The target was a DUF6922 domain-containing protein from Chloroflexota; the sequence shown may be a single domain of it.

Target sequence: MSSMASSENTTTIEHPSSTNKLPSYTHRFFWDVDPMQLEIDEHYRYVVERLLEYGDLPAVRWLLAFFSPQDIIPVLQTSRRLSPFSANYWALFFDVNKENILCLSTPSLREPKPIWPY

Starting binder, a 71-residue minibinder: SEREKRRRVERARRRFEAVARNHPGLSFDQAQRLLKAIYDAAPEEDKEDVFDANYLAKKSIAEARERARRQ

Structure prediction before any mutation:
């Protein structure tokens, strides 16, 4: 019944142990690994960083539902791979001071490398 | 319904485009700040739809930057 599913899907309950795998609709953003083998809790920084930069709308909605801001913001702040365009967008979204974001506050990291795949 | 959601998302996207047309010299930071302001102003029940519209508009900002570079 929907009440059991709703209870299990609430953000007040941390992710069920059986959901440690990427949804299939996110797999295309993980071209350098086998995404079916990837365990989220062991590689969470990689998952968050990749989807913040490259994710389409469904992937990003999943990211924001699966991870809390407390999980995402440290990755945003310390990433050396995010482009300035993506880092600026997410800094605004999360209300994070740009001075606390490595990619936006370090001159040698301000140029986008890798290139945003848009 | 999906049709209603699509219409709400498209309406929110069109609001951004109208604001951008009225400010043709916007930097990409300023454009992203407008998206944030739209999100913050939205009623709580609309924030998912506005998020969707804003994320899609993010692509439009990148396209506008590329178009400006080519001109």
């Amino acid at each position: 019944m929907s009440s059991m599913a709703s209870s299990e899907n609430t953000t007040t309950i941390e992710h069920p142990s059986s959901t440690n795998k990427l949804p299939s609709y996110t797999h295309r953003f993980f071209w350098d690994v086998d995404p079916m083998q990837l365990e989220i809790d062991e590689h969470y920084r990689y998952v968050v960083e990749r989807l913040l930069e490259y994710g389409d709308l469904p992937a990003v909605r999943w990211l924001l539902a699966f991870f809390s801001p407390q999980d995402i913001i440290p990755v945003l702040q310390t990433s050396r791979r995010l482009s300035p365009f993506s880092a600026n967008y997410w800094a605004l979204f999360f209300d994070v001071n740009k001075e606390n974001i490595l990619c936006l506050s370090t001159p040698s990291l301000r140029e986008p490398k890798p290139i945003w795949p848009y | 319904s999906e049709r209603e959601k699509r219409r709400r998302v498209e309406r929110a996207r069109r609001r951004f485009e109208a604001v951008a047309r009225n400010h043709p010299g916007l930097s990409f930071d300023q454009a992203q700040r407008l998206l944030k302001a739209i999100y913050d102003a939205a009623p709580e029940e609309d924030k998912e739809d506005v998020f969707d519209a804003n994320y899609l508009a993010k692509k439009s900002i990148a396209e506008a930057r590329e178009r400006a570079r080519r001109q």

Every structure and every outcome below is computational: a model's scoring of the predicted interface, not a laboratory assay, decided each call.

The first design carried p.Lys5Arg/p.Ala62Ile, and its predicted binding to the target was weaker than that of the starting design, which was therefore kept. Binder Lys5, in helix 1, had sat near target Arg61, a like charge; Arg5 made no steady contact. In helix 3, Ile62 still packed on target Phe85, as Ala62 had. The pose shifted, and these contacts do not explain the loss.

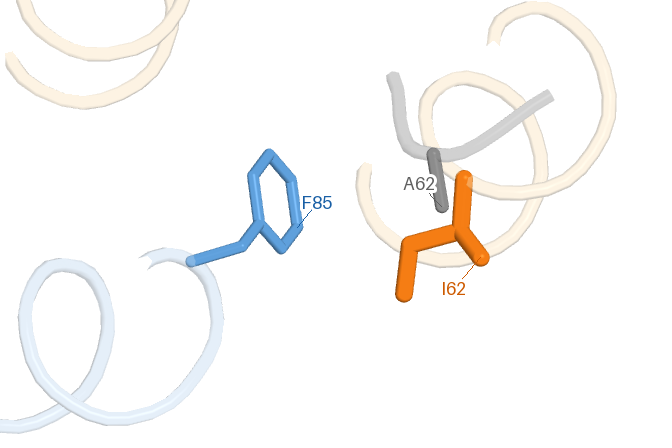
Close-up of p.Ala62Ile with target Phe85; the old side chain is gray, the new one orange and the target blue. Throughout, dashed lines are the polar contacts of just the one model drawn; the description keeps to bonds found in a majority of the models.

For the mutation p.Ala62Trp, the binding call was unchanged relative to the best design so far, by prediction, and the starting design was again retained. Helix 3 residue Trp62 kept the packing on target Phe85 and added target Trp116, while binder Phe28 gained contacts with target Trp116 and Tyr118. The extra aromatic contact apparently brought little net benefit.

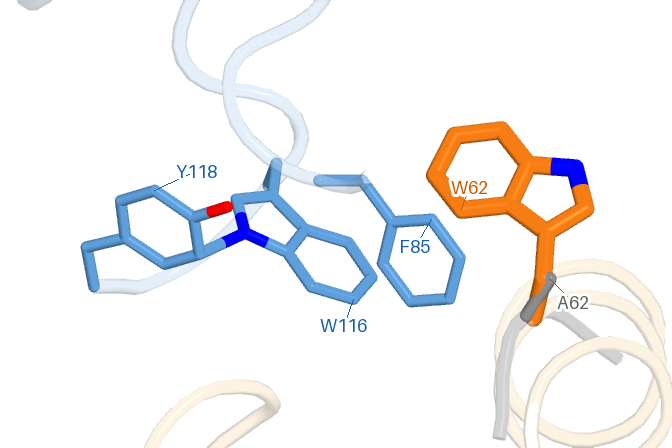
Close-up of p.Ala62Trp with target Phe85, Trp116 and Tyr118.

p.Gln32Leu on the target was a probable improvement, as predicted, and was carried forward. In helix 2, Gln32 had hydrogen-bonded to the backbone of target Phe85 and Tyr89 and to Asn88. Leu32 gave up those bonds and packed on all three residues. A likely reason is that a nonpolar side chain suits the aromatic surface of Phe85 and Tyr89. The pose also shifted, bringing binder Ala20 against target Trp116.

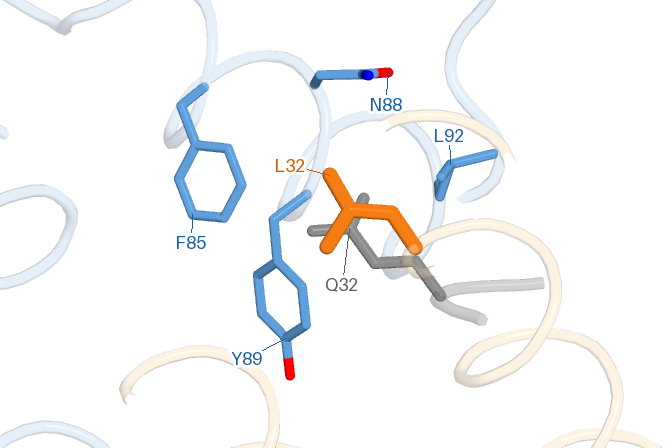
Close-up of p.Gln32Leu with target Phe85, Asn88, Tyr89 and Leu92.

It was the p.Leu35Ile/p.Arg65Lys variant whose binding was assessed next, and that binding was predicted to be far weaker than that of the best design so far, so neither mutation was kept. Residue 35, in helix 2, lay only at the margin of target Tyr89 before and after. In helix 3, Arg65 had packed on target Phe85, whereas Lys65 turned to Tyr118. Loss of arginine's broad side chain from Phe85 may have contributed, but the two mutations were not separated.

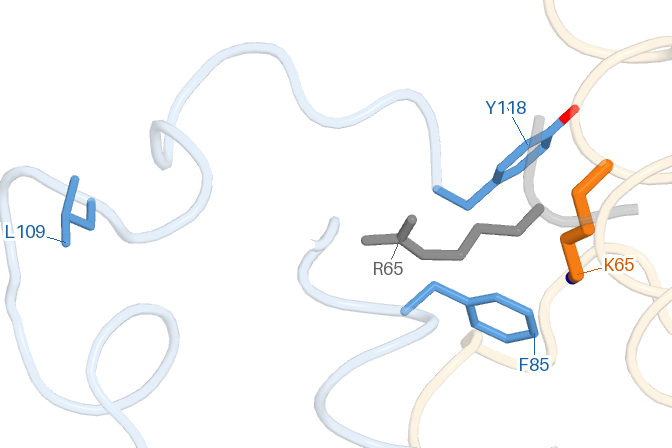
Close-up of p.Arg65Lys with target Phe85, Leu109 and Tyr118.

For the mutation p.Lys36Ile, the predicted binding call was strongly weakened relative to the best design so far, and Lys36 was retained. This helix 2 lysine had packed on target Leu92, hydrogen-bonded to its backbone and formed a salt bridge with Asp95. Ile36 packed on Tyr89, Leu92 and Phe93 instead. A plausible inference is that a purely nonpolar side chain was poorly suited to a site beside acidic Asp95.

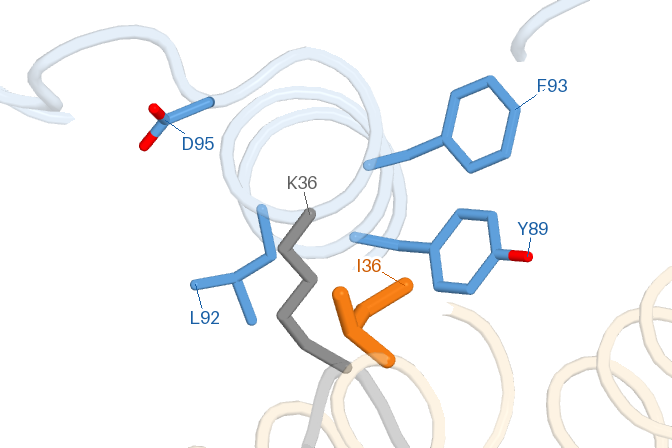
Close-up of p.Lys36Ile with target Tyr89, Leu92, Phe93 and Asp95.

p.Tyr55Arg on the target was a probable and large impairment in the model, and it was not carried forward. Tyr55, in helix 3, had packed on target Gly55, Asp56, Leu57, Val60, Tyr89 and Trp90 and hydrogen-bonded to the backbone of Gly55. With Arg55 the model could not place the binder reliably, so no new contacts can be described. Arginine probably could not replace the aromatic ring among these largely nonpolar neighbors.

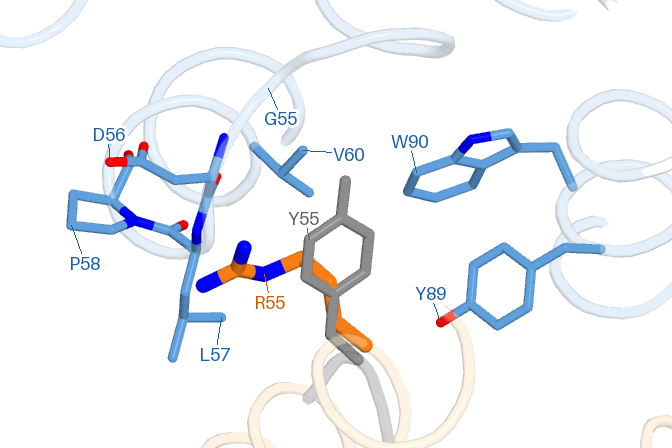
Close-up of p.Tyr55Arg, laid onto the earlier design's pose, with target Gly55, Asp56, Leu57, Pro58, Val60, Tyr89 and Trp90.

The next design, p.Lys58Met/p.Ile61Val, was predicted to bind the target more weakly than the best design so far, which stood unchanged. Both positions are in helix 3. Met58 packed on target Phe85 and Tyr89, as Lys58 had, but Val61 lost the contacts that Ile61 made with Phe85 and Trp116. The shorter side chain may have reached less far, although the pose also shifted and the pair was tested together.

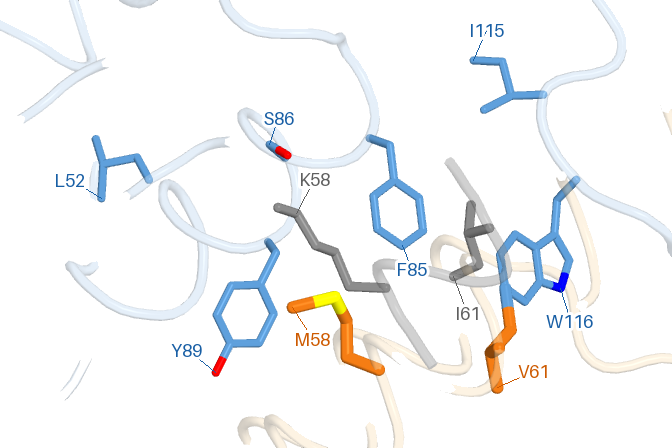
Close-up of p.Lys58Met/p.Ile61Val with target Leu52, Phe85, Ser86, Tyr89, Ile115 and Trp116.

For the mutations p.Ala20Gln/p.Ser60Gln, the binding call was unchanged relative to the best design so far, again by prediction, and neither was adopted. Ala20 in helix 1 and Ser60 in helix 3 had both packed on target Trp116; neither glutamine held a steady contact. Those two contacts therefore seemed to contribute little to the predicted binding.

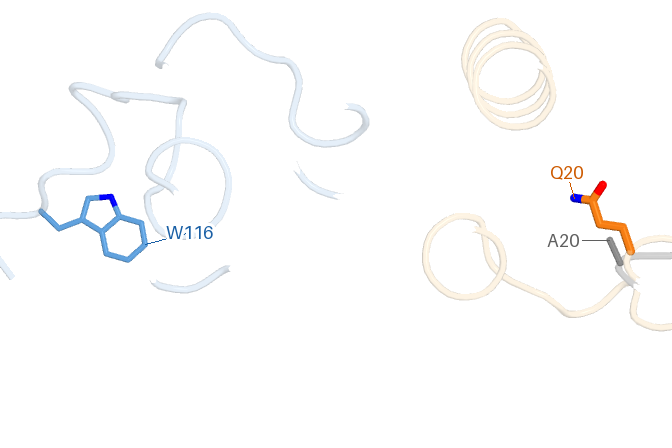
Close-up of p.Ala20Gln with target Trp116.

p.Phe51Asn/p.Asp52Pro on the target was a probable and large impairment, according to the model, and both original residues were kept. In helix 3, Phe51 had packed on target Leu57, Val60, Leu64, Trp90 and Phe93, while Asp52 packed on Leu57 and formed a salt bridge with Arg61. The variant had no reliable predicted placement. Small, polar asparagine was probably a poor substitute for phenylalanine in that nonpolar setting, though the share due to each mutation is unknown.

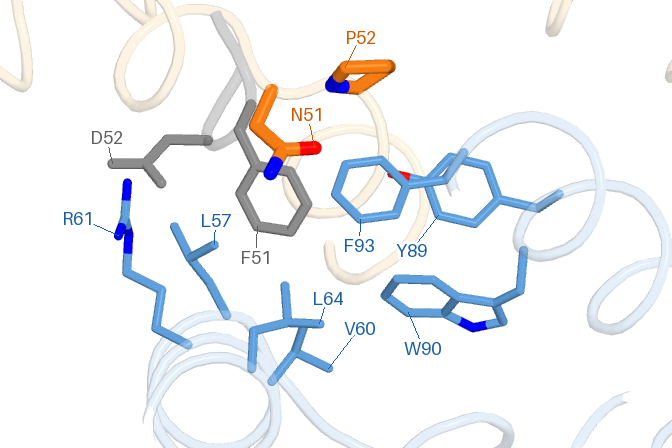
Close-up of p.Phe51Asn/p.Asp52Pro, laid onto the earlier design's pose, with target Leu57, Val60, Arg61, Leu64, Tyr89, Trp90 and Phe93.

It was the p.Glu17Phe variant that was assessed here, and its predicted binding was stronger than that of the best design so far; Phe17 joined Leu32 in the design carried forward. Glu17, in helix 1, had made no steady contact, whereas Phe17 packed on target Trp116. Contact between two aromatic side chains offers a reasonable explanation.

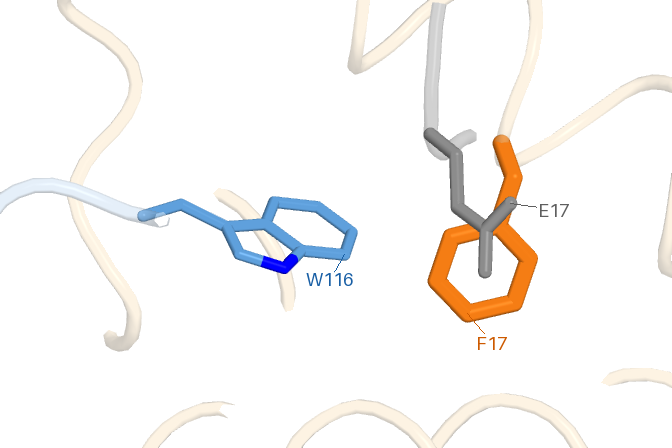
Close-up of p.Glu17Phe with target Trp116.

For the mutation p.Asn54Gln, the predicted binding call was strongly weakened relative to the best design so far, and Asn54 stayed. This helix 3 residue had only grazed target Tyr89, and Gln54 made no steady contact. Elsewhere, binder Asp29 lost its hydrogen bond to target Asn88, and Lys36 lost its bond to the backbone of Leu92. The local change seems too small to explain the size of the effect.

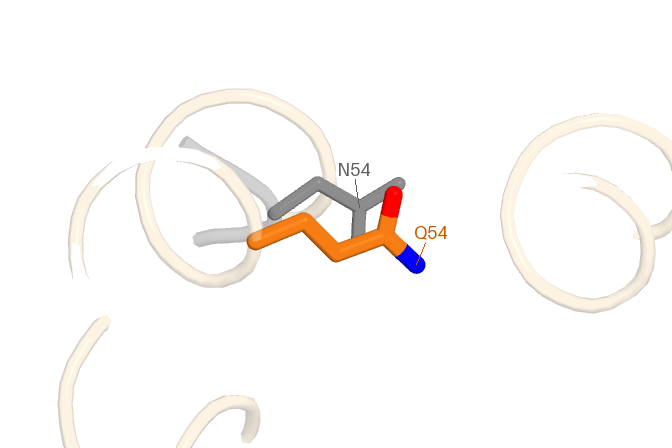
Close-up of p.Asn54Gln, with no target residue near enough to be drawn.

p.Phe28Met/p.Phe51Ile on the target was a probable and large impairment, as modelled, and was set aside. In helix 2, Phe28 had packed on target Pro114 and Trp116, and Met28 packed on Phe85. In helix 3, Phe51 had packed on Leu57, Leu64 and Phe93, but Ile51 only brushed Tyr89 and Phe93. The smaller side chain at 51 may have filled this nonpolar site poorly, but the mutations came together.

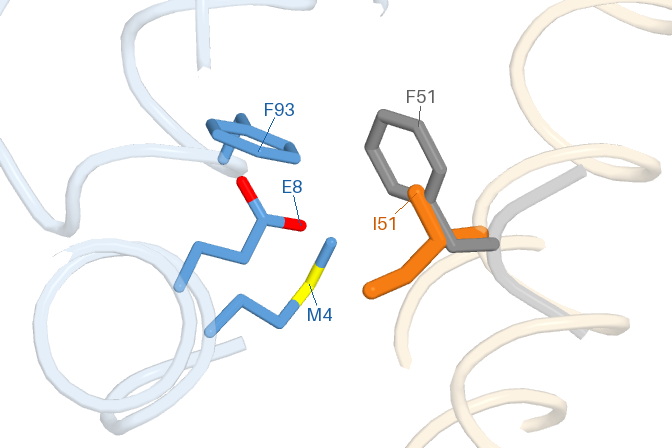
Close-up of p.Phe51Ile with target Met4, Glu8 and Phe93.

The variant assessed next was p.Phe28Asp/p.Lys58Tyr, and its binding to the target was predicted to be stronger than that of the best design so far. Both mutations were carried forward. Asp28, in helix 2, packed on target Phe85 rather than on Pro114 and Trp116. In helix 3, Tyr58 kept the packing of Lys58 on Phe85 and Tyr89 and added a hydrogen bond to Ser86. Tyrosine's ring and hydroxyl could account for part of the gain, but the pair was not separated. The pose shifted, and Phe17 lost its contact with Trp116.

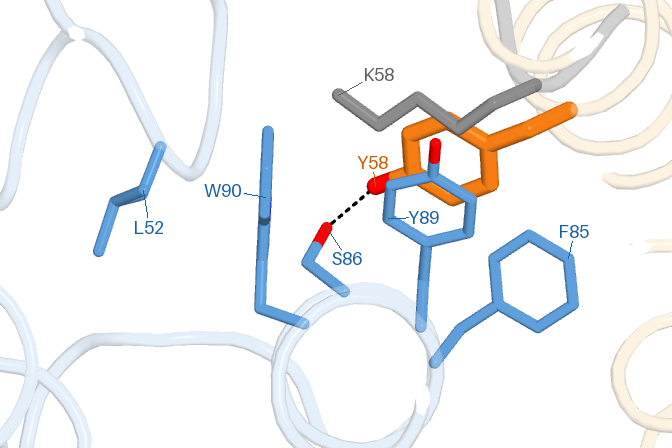
Close-up of p.Lys58Tyr with target Leu52, Phe85, Ser86, Tyr89 and Trp90.

For the mutations p.Tyr58Leu/p.Glu66Asp, the predicted binding call was strongly weakened relative to the best design so far, which was retained. In helix 3, Leu58 still packed on target Phe85 and Tyr89 but lost the hydrogen bond to Ser86, which leucine's side chain cannot make. Residue 66, also in helix 3, went from a marginal contact with Ile115 to none. The pose shifted as well, so the cause remains shared.

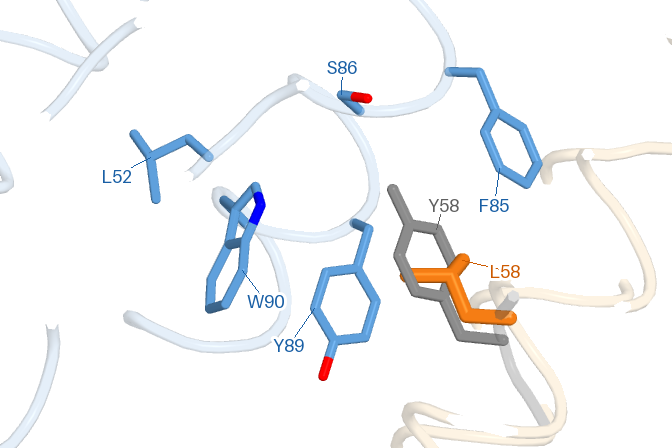
Close-up of p.Tyr58Leu with target Leu52, Phe85, Ser86, Tyr89 and Trp90.

p.Tyr55His/p.Arg65Asn on the target was a probable impairment by prediction, and neither mutation was kept. In helix 3, His55 preserved the packing on target Asp56, Leu57, Val60, Tyr89 and Trp90 but not the hydrogen bond to the backbone of Gly55. Asn65 barely reached Phe85, on which Arg65 had packed. The shorter side chain at 65 may have mattered, as may the lost bond at 55.

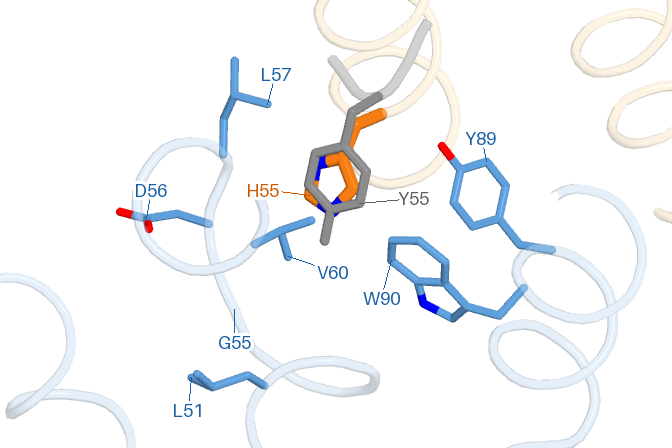
Close-up of p.Tyr55His with target Leu51, Gly55, Asp56, Leu57, Val60, Tyr89 and Trp90.

The p.Asp52Trp variant was predicted to bind the target far more weakly than the best design so far, and Asp52 was retained. This helix 3 aspartate had packed on target Leu57 and formed a salt bridge with Arg61. Trp52 packed on Leu57, Val60 and Arg61 but carried no negative charge to pair with the arginine, which probably contributed to the loss.

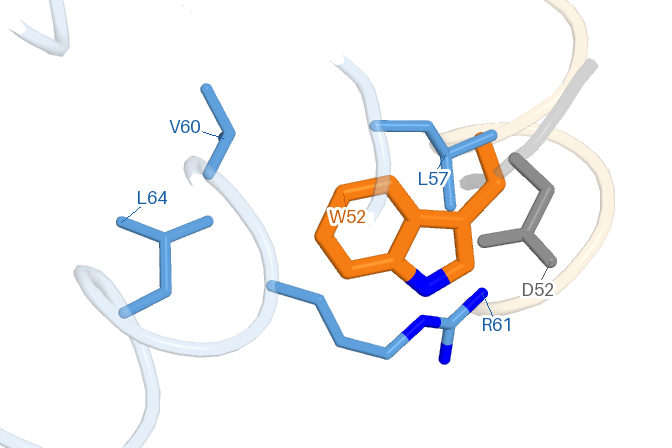
Close-up of p.Asp52Trp with target Leu57, Val60, Arg61 and Leu64.

For the mutations p.Leu32Glu/p.Tyr58Leu, the binding call was strongly weakened relative to the best design so far, in the model's estimate, and both were dropped. Leu32, in helix 2, had packed on target Phe85, Asn88 and Tyr89; Tyr58, in helix 3, had packed on Phe85 and Tyr89 and bonded to Ser86. The variant had no dependable placement. A charged glutamate probably suited the aromatic surface poorly, though the mutations cannot be separated.

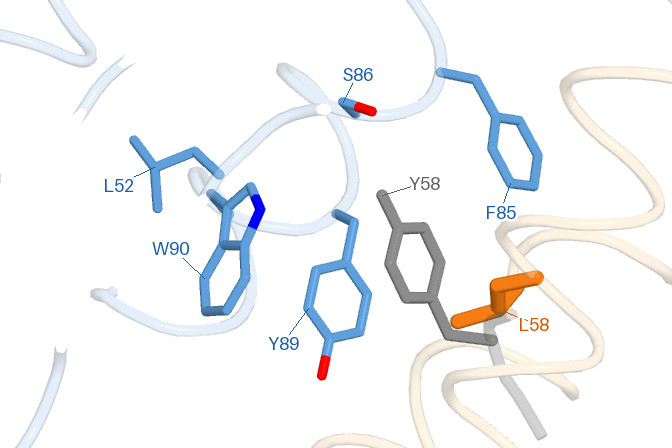
Close-up of p.Tyr58Leu with target Leu52, Phe85, Ser86, Tyr89 and Trp90.

p.Lys36Ser/p.Asn54Gln on the target was a probable wash, as predicted, and the best design so far was kept. In helix 2, Ser36 still packed on target Leu92 but lost both the hydrogen bond to its backbone and the salt bridge with Asp95. In helix 3, Gln54 kept the hydrogen bond of Asn54 to Tyr89 and added packing there. That added contact may have offset the losses at 36.

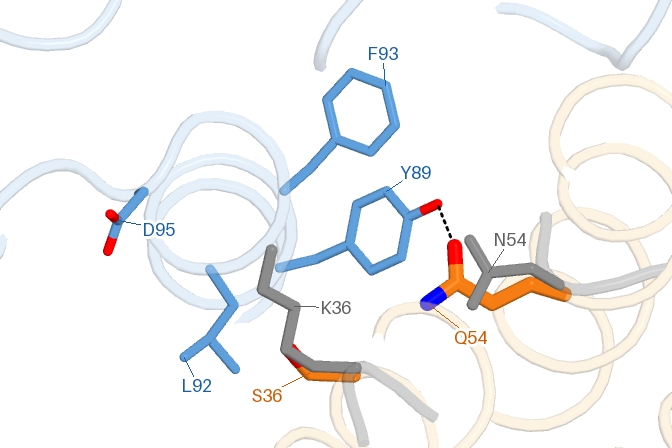
Close-up of p.Lys36Ser/p.Asn54Gln with target Tyr89, Leu92, Phe93 and Asp95.

The last variant assessed was p.Arg65Val/p.Arg69Tyr, and its predicted binding was far weaker than that of the best design so far, so neither mutation was adopted. Both positions are in helix 3. Val65 lost the packing of Arg65 on target Phe85, while Tyr69 gained a contact with Pro114. Valine was probably too short to cover Phe85, and the new contact evidently did not compensate.

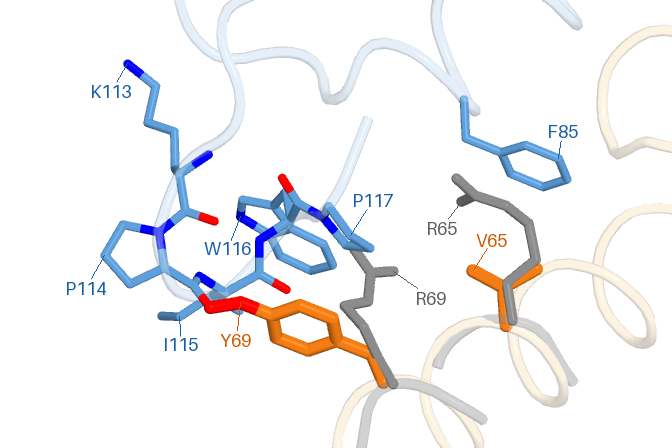
Close-up of p.Arg69Tyr/p.Arg65Val with target Phe85, Lys113, Pro114, Ile115, Trp116 and Pro117.

The best design overall was therefore the one carrying p.Glu17Phe, p.Phe28Asp, p.Gln32Leu and p.Lys58Tyr, with predicted binding far stronger than that of the starting design.

Final binder: SEREKRRRVERARRRFFAVARNHPGLSDDQALRLLKAIYDAAPEEDKEDVFDANYLAYKSIAEARERARRQ

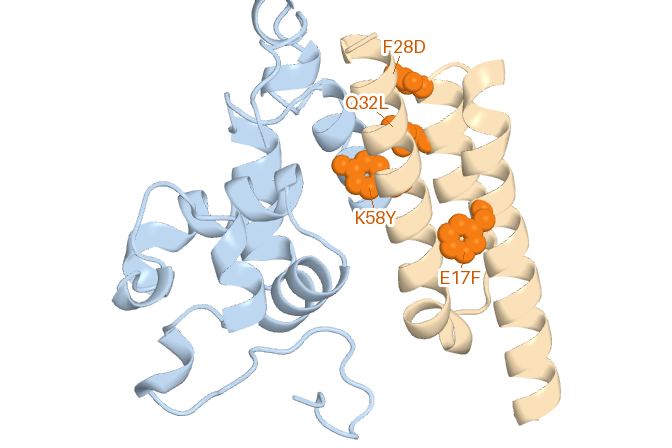
The whole final complex, with the target pale blue, the binder pale orange and the side chains that differ from the start shown as orange spheres.

For this target, the predictions favored a binder whose helices 2 and 3 carry the interface. Binder position 32 called for a nonpolar side chain against target Phe85 and Tyr89: leucine improved on glutamine, and glutamate appeared in a failed pair. Position 55 called for tyrosine, since arginine was strongly disfavored and histidine, tested alongside a change at 65, also lost ground. Position 51 seemed to need a large aromatic side chain for the nonpolar patch around Leu57, Leu64 and Phe93, although its replacements were always tested in pairs. Position 52 favored an acid facing Arg61, and tryptophan there was costly.

At position 58, tyrosine appeared favorable for packing on Phe85 and Tyr89 and bonding to Ser86, but neither its gain nor its removal was tested alone. Arginine at 65 likewise seemed worth keeping against Phe85, as all three paired replacements lost ground. Position 36 tolerated serine in one pair but not isoleucine alone, so a purely nonpolar side chain beside Asp95 is best avoided. Glutamine at 54 gave mixed results in different backgrounds. Contacts with Trp116 were a less reliable guide: Phe17 helped when introduced, yet other contacts there were gained or lost with little predicted effect.